# Tuning an antibody Fv against a doublecortin domain

The starting design is an antibody Fv that cannot be placed with confidence on its target, the doublecortin domain of mouse Doublecortin domain-containing protein 2C. All structures and binding changes here are computed, not measured.

Target sequence: KTILVYRNGDQFYVGRKFVFSRRRVANFEALLEQLTEQVEVPFGVRRLYTPTRGHPVLGLDALQTGGKYVAAGRERFKKLDYI

Starting design: VH: EVQLVESGGGLVQPGGSLRLSCAASGFTFSKYAMNWVRQAPGKGLEWVGEIYPKKYSYTTHYAESVKGRFTISRDDSKNSLYLQMNSLKTEDTAVYYCARLDYTKTSSGRWLVYMDPWGQGTTVTVSS VL: DIVMTQTPLSLSVTPGQPASISCKSSQSVEYSGGSTALNWVLQKPGQSPQRLIYEASKRASGVPDRFSGSGSGTDFTLKISRVEAEDVGVYYCMQAYELTTFGQGTKLEIK

Backbone model:
Amino acid sequence: KTILVYRNGDQFYVGRKFVFSRRRVANFEALLEQLTEQVEVPFGVRRLYTPTRGHPVLGLDALQTGGKYVAAGRERFKKLDYI
Amino acid sequence: EVQLVESGGGLVQPGGSLRLSCAASGFTFSKYAMNWVRQAPGKGLEWVGEIYPKKYSYTTHYAESVKGRFTISRDDSKNSLYLQMNSLKTEDTAVYYCARLDYTKTSSGRWLVYMDPWGQGTTVTVSS
Amino acid sequence: DIVMTQTPLSLSVTPGQPASISCKSSQSVEYSGGSTALNWVLQKPGQSPQRLIYEASKRASGVPDRFSGSGSGTDFTLKISRVEAEDVGVYYCMQAYELTTFGQGTKLEIK
Repeated sequence: KTILVYRNGDQFYVGRKFVFSRRRVANFEALLEQLTEQVEVPFGVRRLYTPTRGHPVLGLDALQTGGKYVAAGRERFKKLDYI
Repeated sequence: EVQLVESGGGLVQPGGSLRLSCAASGFTFSKYAMNWVRQAPGKGLEWVGEIYPKKYSYTTHYAESVKGRFTISRDDSKNSLYLQMNSLKTEDTAVYYCARLDYTKTSSGRWLVYMDPWGQGTTVTVSS
Repeated sequence: DIVMTQTPLSLSVTPGQPASISCKSSQSVEYSGGSTALNWVLQKPGQSPQRLIYEASKRASGVPDRFSGSGSGTDFTLKISRVEAEDVGVYYCMQAYELTTFGQGTKLEIK
């Protein structure tokens, strides 16, 4: 699967393409750890949100190829024009 | 020994300003995020805000009660954390603690953040 | 903000008796992997706060085993199996799931 990931609270962050498969990523926690390395969120990526309404993404099965998501650390979702 | 020592507290009138300092020793200050937490007389603990290391562009976050009035900064060359307090109100009367944000990494790779150590506090009184 | 609600706000306990403190959060502070960003902090009279329990149930270094933490999701409990005079102080739960918030505190006194 291929997704675009934005950084919460940063309207000017250029979305980063992230490619993953169930073979390389066993669970949602492993995905968040890999995103942490690429997105540079303090204390790691803790949550993913939908970009417009800020709904939490709770598992790998909720991710769609071509989907856009906002990565957050300890702060709450901030509603911005990420895309 | 890891130590945090706050200073700069005192008596100030409403609308006034005050700057608090927190001197750190015994650890590599520049690598850690830092907090301010306050405690009004006879009341509980209230988080004031945090500042992250240079790696994260010194990003700050504030409680709503102080946003726009308080500014957290740091000087890594002096191992010092600062809290600039402007437009002070009587409800800002409190003991102000600095605390280091530390973490443990779980077996699942998650970062569990906590405060350790805490300083001994400095008292700010806002009264006419 | 995640609101942390403690009950009771004060306890008066005979030495040797158990004590129990409840902490409820307005939303889950548990990560999907089961790790919980819930800490307990103790402030003894005249002292700075100190870490007591982290990850809901793990004792910090030097904390006696009469202290235990439990719970998940939104409901957490701190128990002291046999209260001693040195346990007096104010106990706070706090969450670090999002930007930090504290409970109101529970004052523990000896009768």

Binder residues are marked HC (heavy chain) or LC (light chain), and unmarked residues belong to the target. Numbering is sequential along each chain.

## Candidate 1

Is predicted binding preserved, improved, or reduced following HC p.Ala33Leu, HC p.Val113Phe and LC p.Tyr31Glu?

Result: Improved, and this candidate becomes the current lead.

A defined pose emerges. HC Leu33 in CDR-H1 and HC Phe113 in CDR-H3 both rest against Phe43 and Arg74, while LC Glu31 in CDR-L1 forms a salt bridge with Arg46. Larger hydrophobic side chains plausibly suit the target's phenyl ring and arginine stem, but this comparison cannot divide the credit among the mutations.

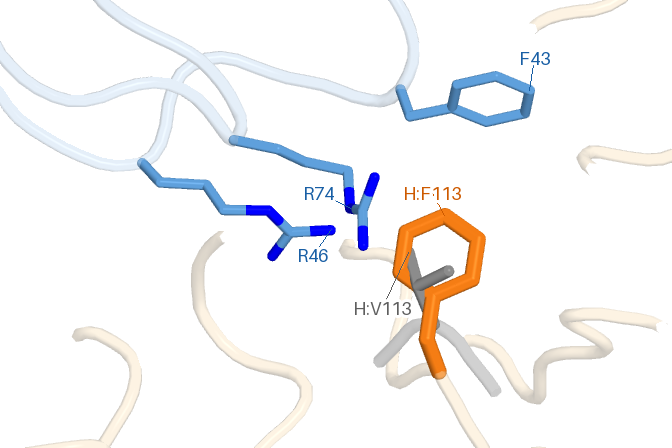
HC p.Val113Phe beside Phe43, Arg46 and Arg74, with the old side chain gray, the new one orange and target residues blue. Here and below, any dashes link polar atoms that lie close in one sampled model; only those that persist from model to model count as bonds in the text.

## Candidate 2

Does LC p.Glu98Ala make a better, worse, or equivalent predicted binder?

Result: A far better one, which takes over as the current lead.

This CDR-L3 position gives up salt bridges with Arg47 and Arg76. The alanine instead lies against Arg74 and hydrogen-bonds to it through its backbone. Elsewhere, LC contacts with Arg47 are lost, but HC Tyr52 gains a hydrogen bond to Arg74, and Arg76 engages both the HC Tyr62 backbone and HC Glu64. A small nonpolar residue may let both chains settle around these arginines, outweighing the lost charge pairs.

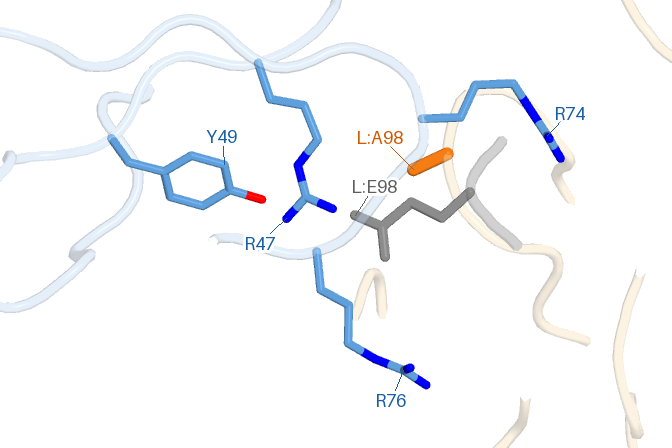
LC p.Glu98Ala with Arg47, Tyr49, Arg74 and Arg76.

## Candidate 3

Does LC p.Glu30Val leave modelled binding unchanged?

Result: Yes, essentially. The current lead stays.

Both side chains at this CDR-L1 position only graze Glu29. Removing a negative charge near the target's glutamate might seem useful, but so marginal a contact apparently matters little.

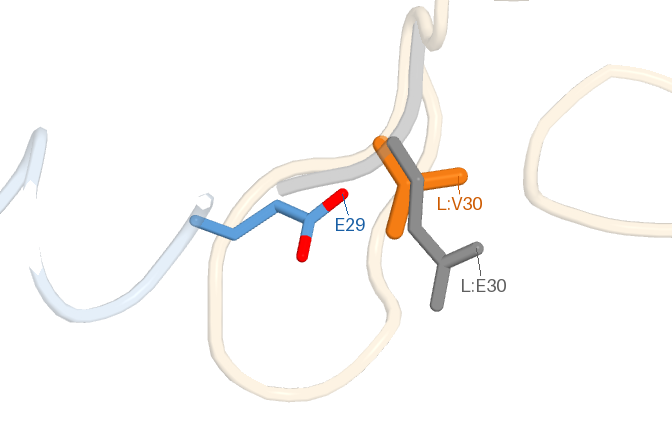
LC p.Glu30Val near Glu29.

## Candidate 4

Is computed binding preserved, improved, or reduced following LC p.Gln27Trp?

Result: Roughly preserved, and the mutation is not kept.

The CDR-L1 glutamine hydrogen-bonds to Arg47 and touches Leu58. Tryptophan loses that bond but spreads across Arg47, Pro56 and Leu58, so broader packing seems to offset the missing polar contact.

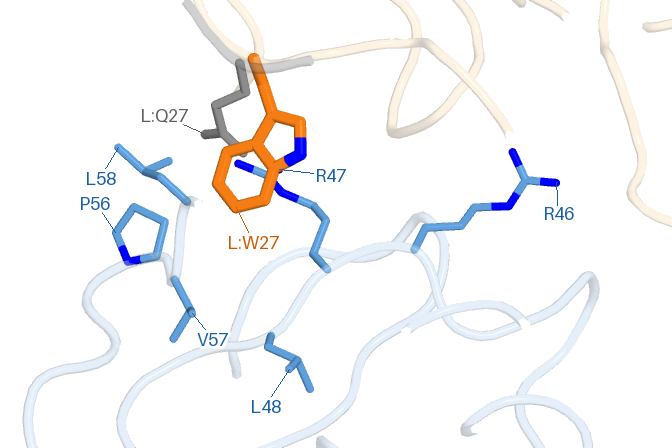
LC p.Gln27Trp with target residues including Arg47, Pro56 and Leu58.

## Candidate 5

Evaluate LC p.Glu31Asn: is the predicted binder better, worse, or equivalent?

Result: Worse, so the glutamate remains.

In the current lead, LC Glu31 only brushes Glu29 and Arg46, and asparagine does likewise. These direct contacts do not explain the decline. It may reflect weaker long-range attraction to Arg46, or losses nearby: the HC Ser108 hydrogen bond to Glu33 and the packing of LC Ser32 against Glu29.

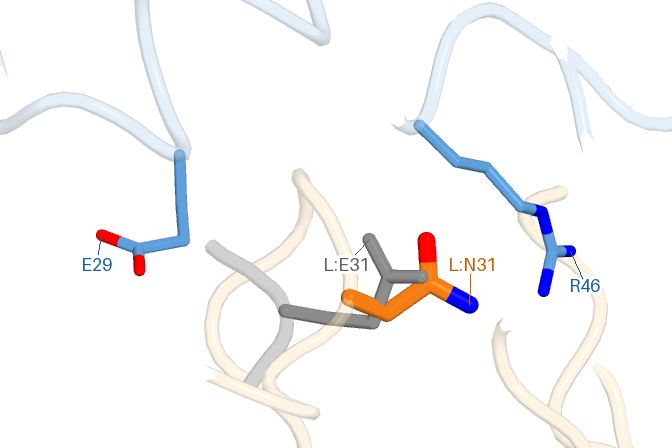
LC p.Glu31Asn near Glu29 and Arg46.

## Candidate 6

Does HC p.Tyr56Ile leave predicted binding unchanged?

Result: No, it falls sharply. The current lead stands.

Either residue at this CDR-H2 position contacts Pro42 and Phe43, but a flat aromatic ring probably fits those rings better than a branched chain does. CDR-H3 also rearranges its contacts, losing hydrogen bonds to Glu33, Thr36 and the Val45 backbone while gaining one to the Glu29 backbone.

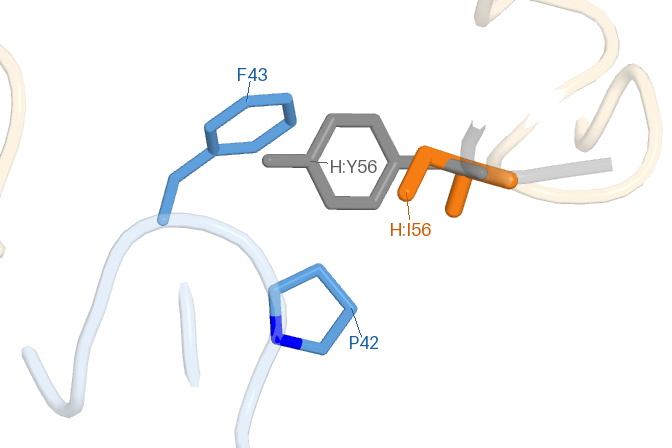
HC p.Tyr56Ile beside Pro42 and Phe43.

## Candidate 7

Is modelled binding preserved, improved, or reduced following HC p.Ser108Tyr, LC p.Ala98Trp and LC p.Leu99Trp?

Result: Greatly reduced. None is carried forward.

In CDR-H3, HC Tyr108 replaces a hydrogen bond to Glu33 with packing. In CDR-L3, LC Trp98 reaches beyond Arg74 to Arg47, Tyr49, Glu75 and Arg76, while LC Trp99 keeps its backbone bond to Arg74 but shifts packing from that residue to Glu75. The hydrogen bonds from HC Tyr52 to Arg74 and HC Tyr62 to Arg76 disappear. Added bulk may disturb the HC fit, though no single mutation can be blamed.

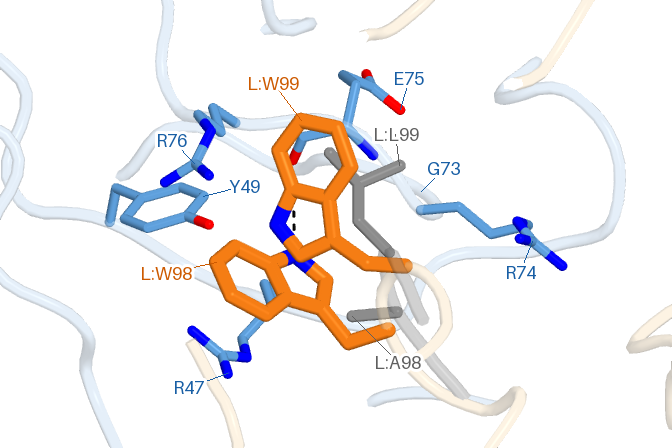
LC p.Ala98Trp and LC p.Leu99Trp with Arg47, Tyr49 and Gly73 through Arg76.

## Candidate 8

Evaluate LC p.Glu31Lys: better, worse, or equivalent in predicted binding?

Result: Far worse, and the mutation is dropped.

Where glutamate made only glancing contact, lysine forms a salt bridge with Glu33, hydrogen-bonds to the Val45 backbone and lies along Arg46. However, the pose shifts, separating HC Tyr56 from Phe43, HC His61 from Glu75 and HC Tyr62 from Arg76. With asparagine worse and lysine far worse, this position appears to prefer negative charge, perhaps because of Arg46.

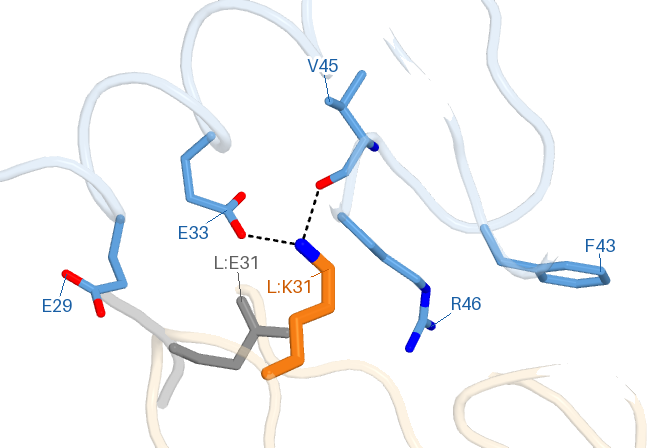
LC p.Glu31Lys with Glu29, Glu33, Phe43, Val45 and Arg46.

## Candidate 9

Do HC p.Phe113Met, LC p.Glu30Lys and LC p.Ser32Asp leave computed binding unchanged?

Result: No, it goes down. The current lead is retained.

HC Met113 still contacts Phe43 and Arg74, and LC Lys30 sits more closely against Glu29. In the same CDR-L1 loop, LC Asp32 swaps a hydrogen bond to Glu33 for a like charge beside it. Several CDR-H3 hydrogen bonds also vanish. Repulsion is a plausible contributor, but the mutations' effects cannot be separated.

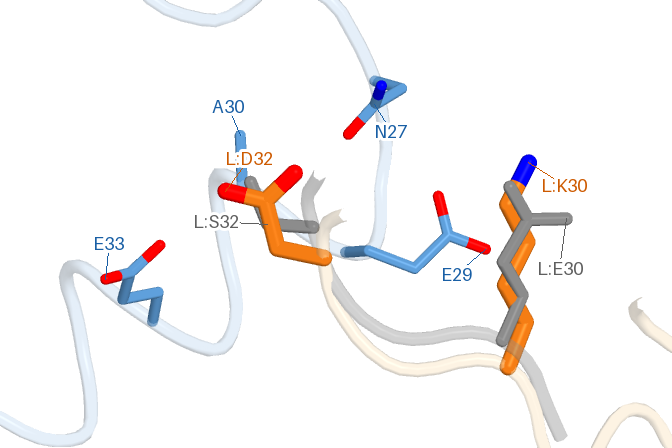
LC p.Ser32Asp and LC p.Glu30Lys with Asn27, Glu29, Ala30 and Glu33.

## Candidate 10

Is predicted binding preserved, improved, or reduced following HC p.Phe113Val?

Result: Greatly reduced, so phenylalanine stays.

This reversal isolates one mutation from Candidate 1. Phenylalanine spans Phe43 and Arg74, whereas valine holds no lasting contact with the target. The pose moves, and the salt bridge between HC Glu64 and Arg76 breaks. The larger side chain's reach seems to help anchor the interface.

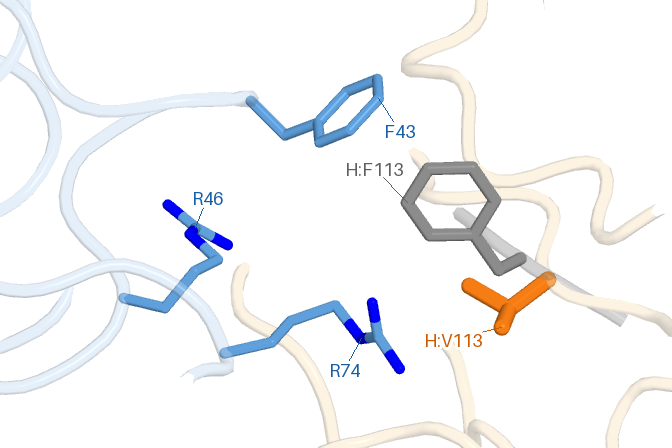
HC p.Phe113Val beside Phe43, Arg46 and Arg74.

## Candidate 11

Is LC p.Ser32Ile expected to give a better, worse, or equivalent binder?

Result: A far worse one. The current lead keeps serine.

Serine touches Glu29 and hydrogen-bonds to Glu33. Isoleucine contacts Glu29, Leu32 and Glu33 but offers the carboxylates no donor. Hydrogen bonds from HC Ser108 to Glu33 and LC Ser28 to Glu29 are lost too, suggesting that this position needs a small polar residue.

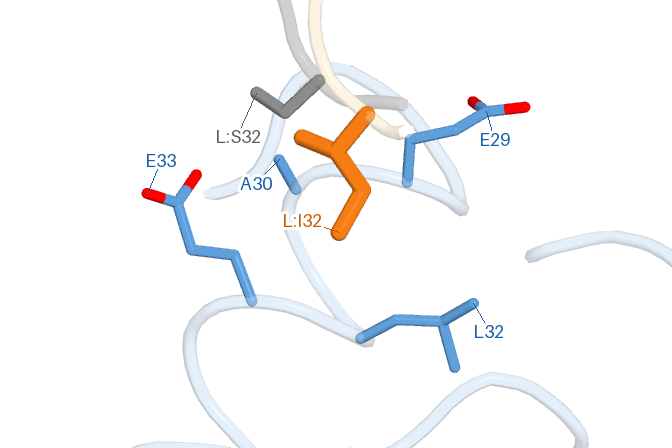
LC p.Ser32Ile with Glu29, Ala30, Leu32 and Glu33.

## Candidate 12

Do HC p.Tyr56Val, LC p.Ala96Trp and LC p.Thr100Tyr leave predicted binding unchanged?

Result: No, it drops steeply, and all are discarded.

In the current lead, HC Tyr56 covers Pro42 and Phe43. In CDR-L3, the LC Ala96 backbone hydrogen-bonds to Arg74, which LC Thr100 only skims. The candidate cannot be placed reliably, so its contacts are unknown. Losing the ring, crowding Arg74, or both could be responsible.

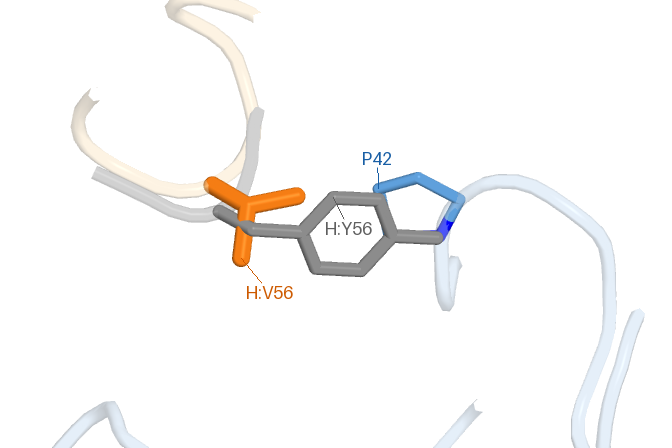
HC p.Tyr56Val near Pro42, with the old binder laid onto the new pose.

## Candidate 13

Is modelled binding preserved, improved, or reduced following LC p.Ala98Ser?

Result: Reduced, so alanine is retained.

Serine hydrogen-bonds to Arg47 in place of alanine's contacts with Arg74. LC Gln27 loses its own bond to Arg47, and HC Tyr52 its bond to Arg74. Like the original glutamate, this polar side chain may draw the loop toward Arg47 at the expense of Arg74.

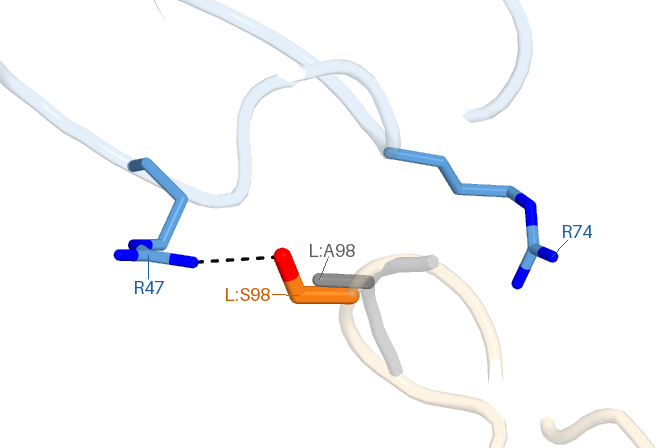
LC p.Ala98Ser with Arg47 and Arg74.

## Candidate 14

Evaluate LC p.Glu30Leu: is the predicted binder better, worse, or equivalent?

Result: Slightly better, making it the current lead.

Leucine settles against Glu29, which glutamate and valine scarcely reached, although LC Ser28 loses its hydrogen bond to that residue. A longer nonpolar side chain may add just enough packing to come out ahead.

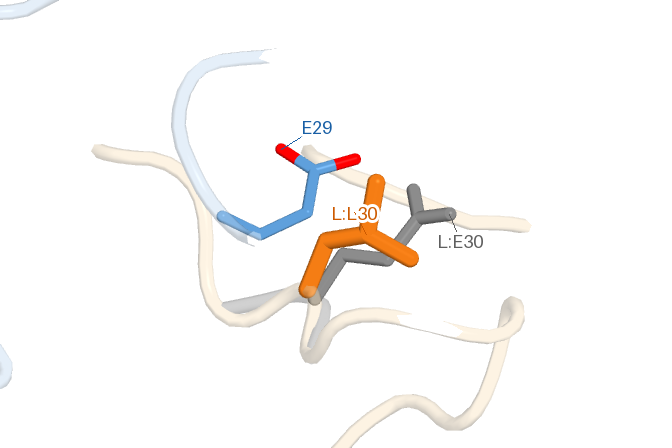
LC p.Glu30Leu near Glu29.

## What this target wants from a binder

Candidate 14 is the best design overall, with a confidently modelled interface and far better predicted binding than the start. It carries HC p.Ala33Leu, HC p.Val113Phe, LC p.Glu30Leu, LC p.Tyr31Glu and LC p.Glu98Ala.

Final design: VH: EVQLVESGGGLVQPGGSLRLSCAASGFTFSKYLMNWVRQAPGKGLEWVGEIYPKKYSYTTHYAESVKGRFTISRDDSKNSLYLQMNSLKTEDTAVYYCARLDYTKTSSGRWLFYMDPWGQGTTVTVSS VL: DIVMTQTPLSLSVTPGQPASISCKSSQSVLESGGSTALNWVLQKPGQSPQRLIYEASKRASGVPDRFSGSGSGTDFTLKISRVEAEDVGVYYCMQAYALTTFGQGTKLEIK

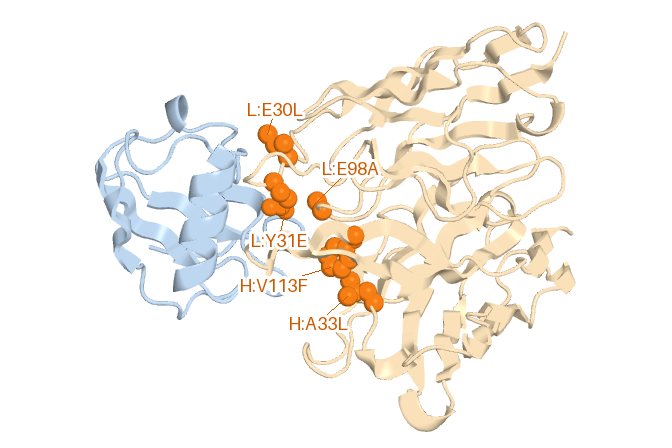
The final complex, with the target pale blue, the binder pale orange and side chains that differ from the start as orange spheres.

The predictions favor a hydrophobic, largely aromatic cluster around Phe43. Single mutations support HC Tyr56 and HC Phe113, which sit alongside HC Leu33, HC Tyr52 and HC Trp111. Arg74 is held by HC Glu50, HC Tyr52 and the CDR-L3 backbone, an arrangement that fares best with small, nonpolar LC Ala98. Arg76 pairs with acidic HC Glu64 and LC Asp1.

Along the helix bearing Glu29 and Glu33, the predictions favor a small hydrogen-bond donor at LC 32, an acid at LC 31 and, slightly, leucine at LC 30. LC 27 tolerates glutamine or tryptophan.

They disfavor beta-branched replacements at HC 56 and HC 113, polar residues at LC 98, lysine or asparagine at LC 31, and isoleucine at LC 32. Bulk in CDR-L3 and an acid at LC 32 also look unfavorable, though that evidence comes only from combined mutations.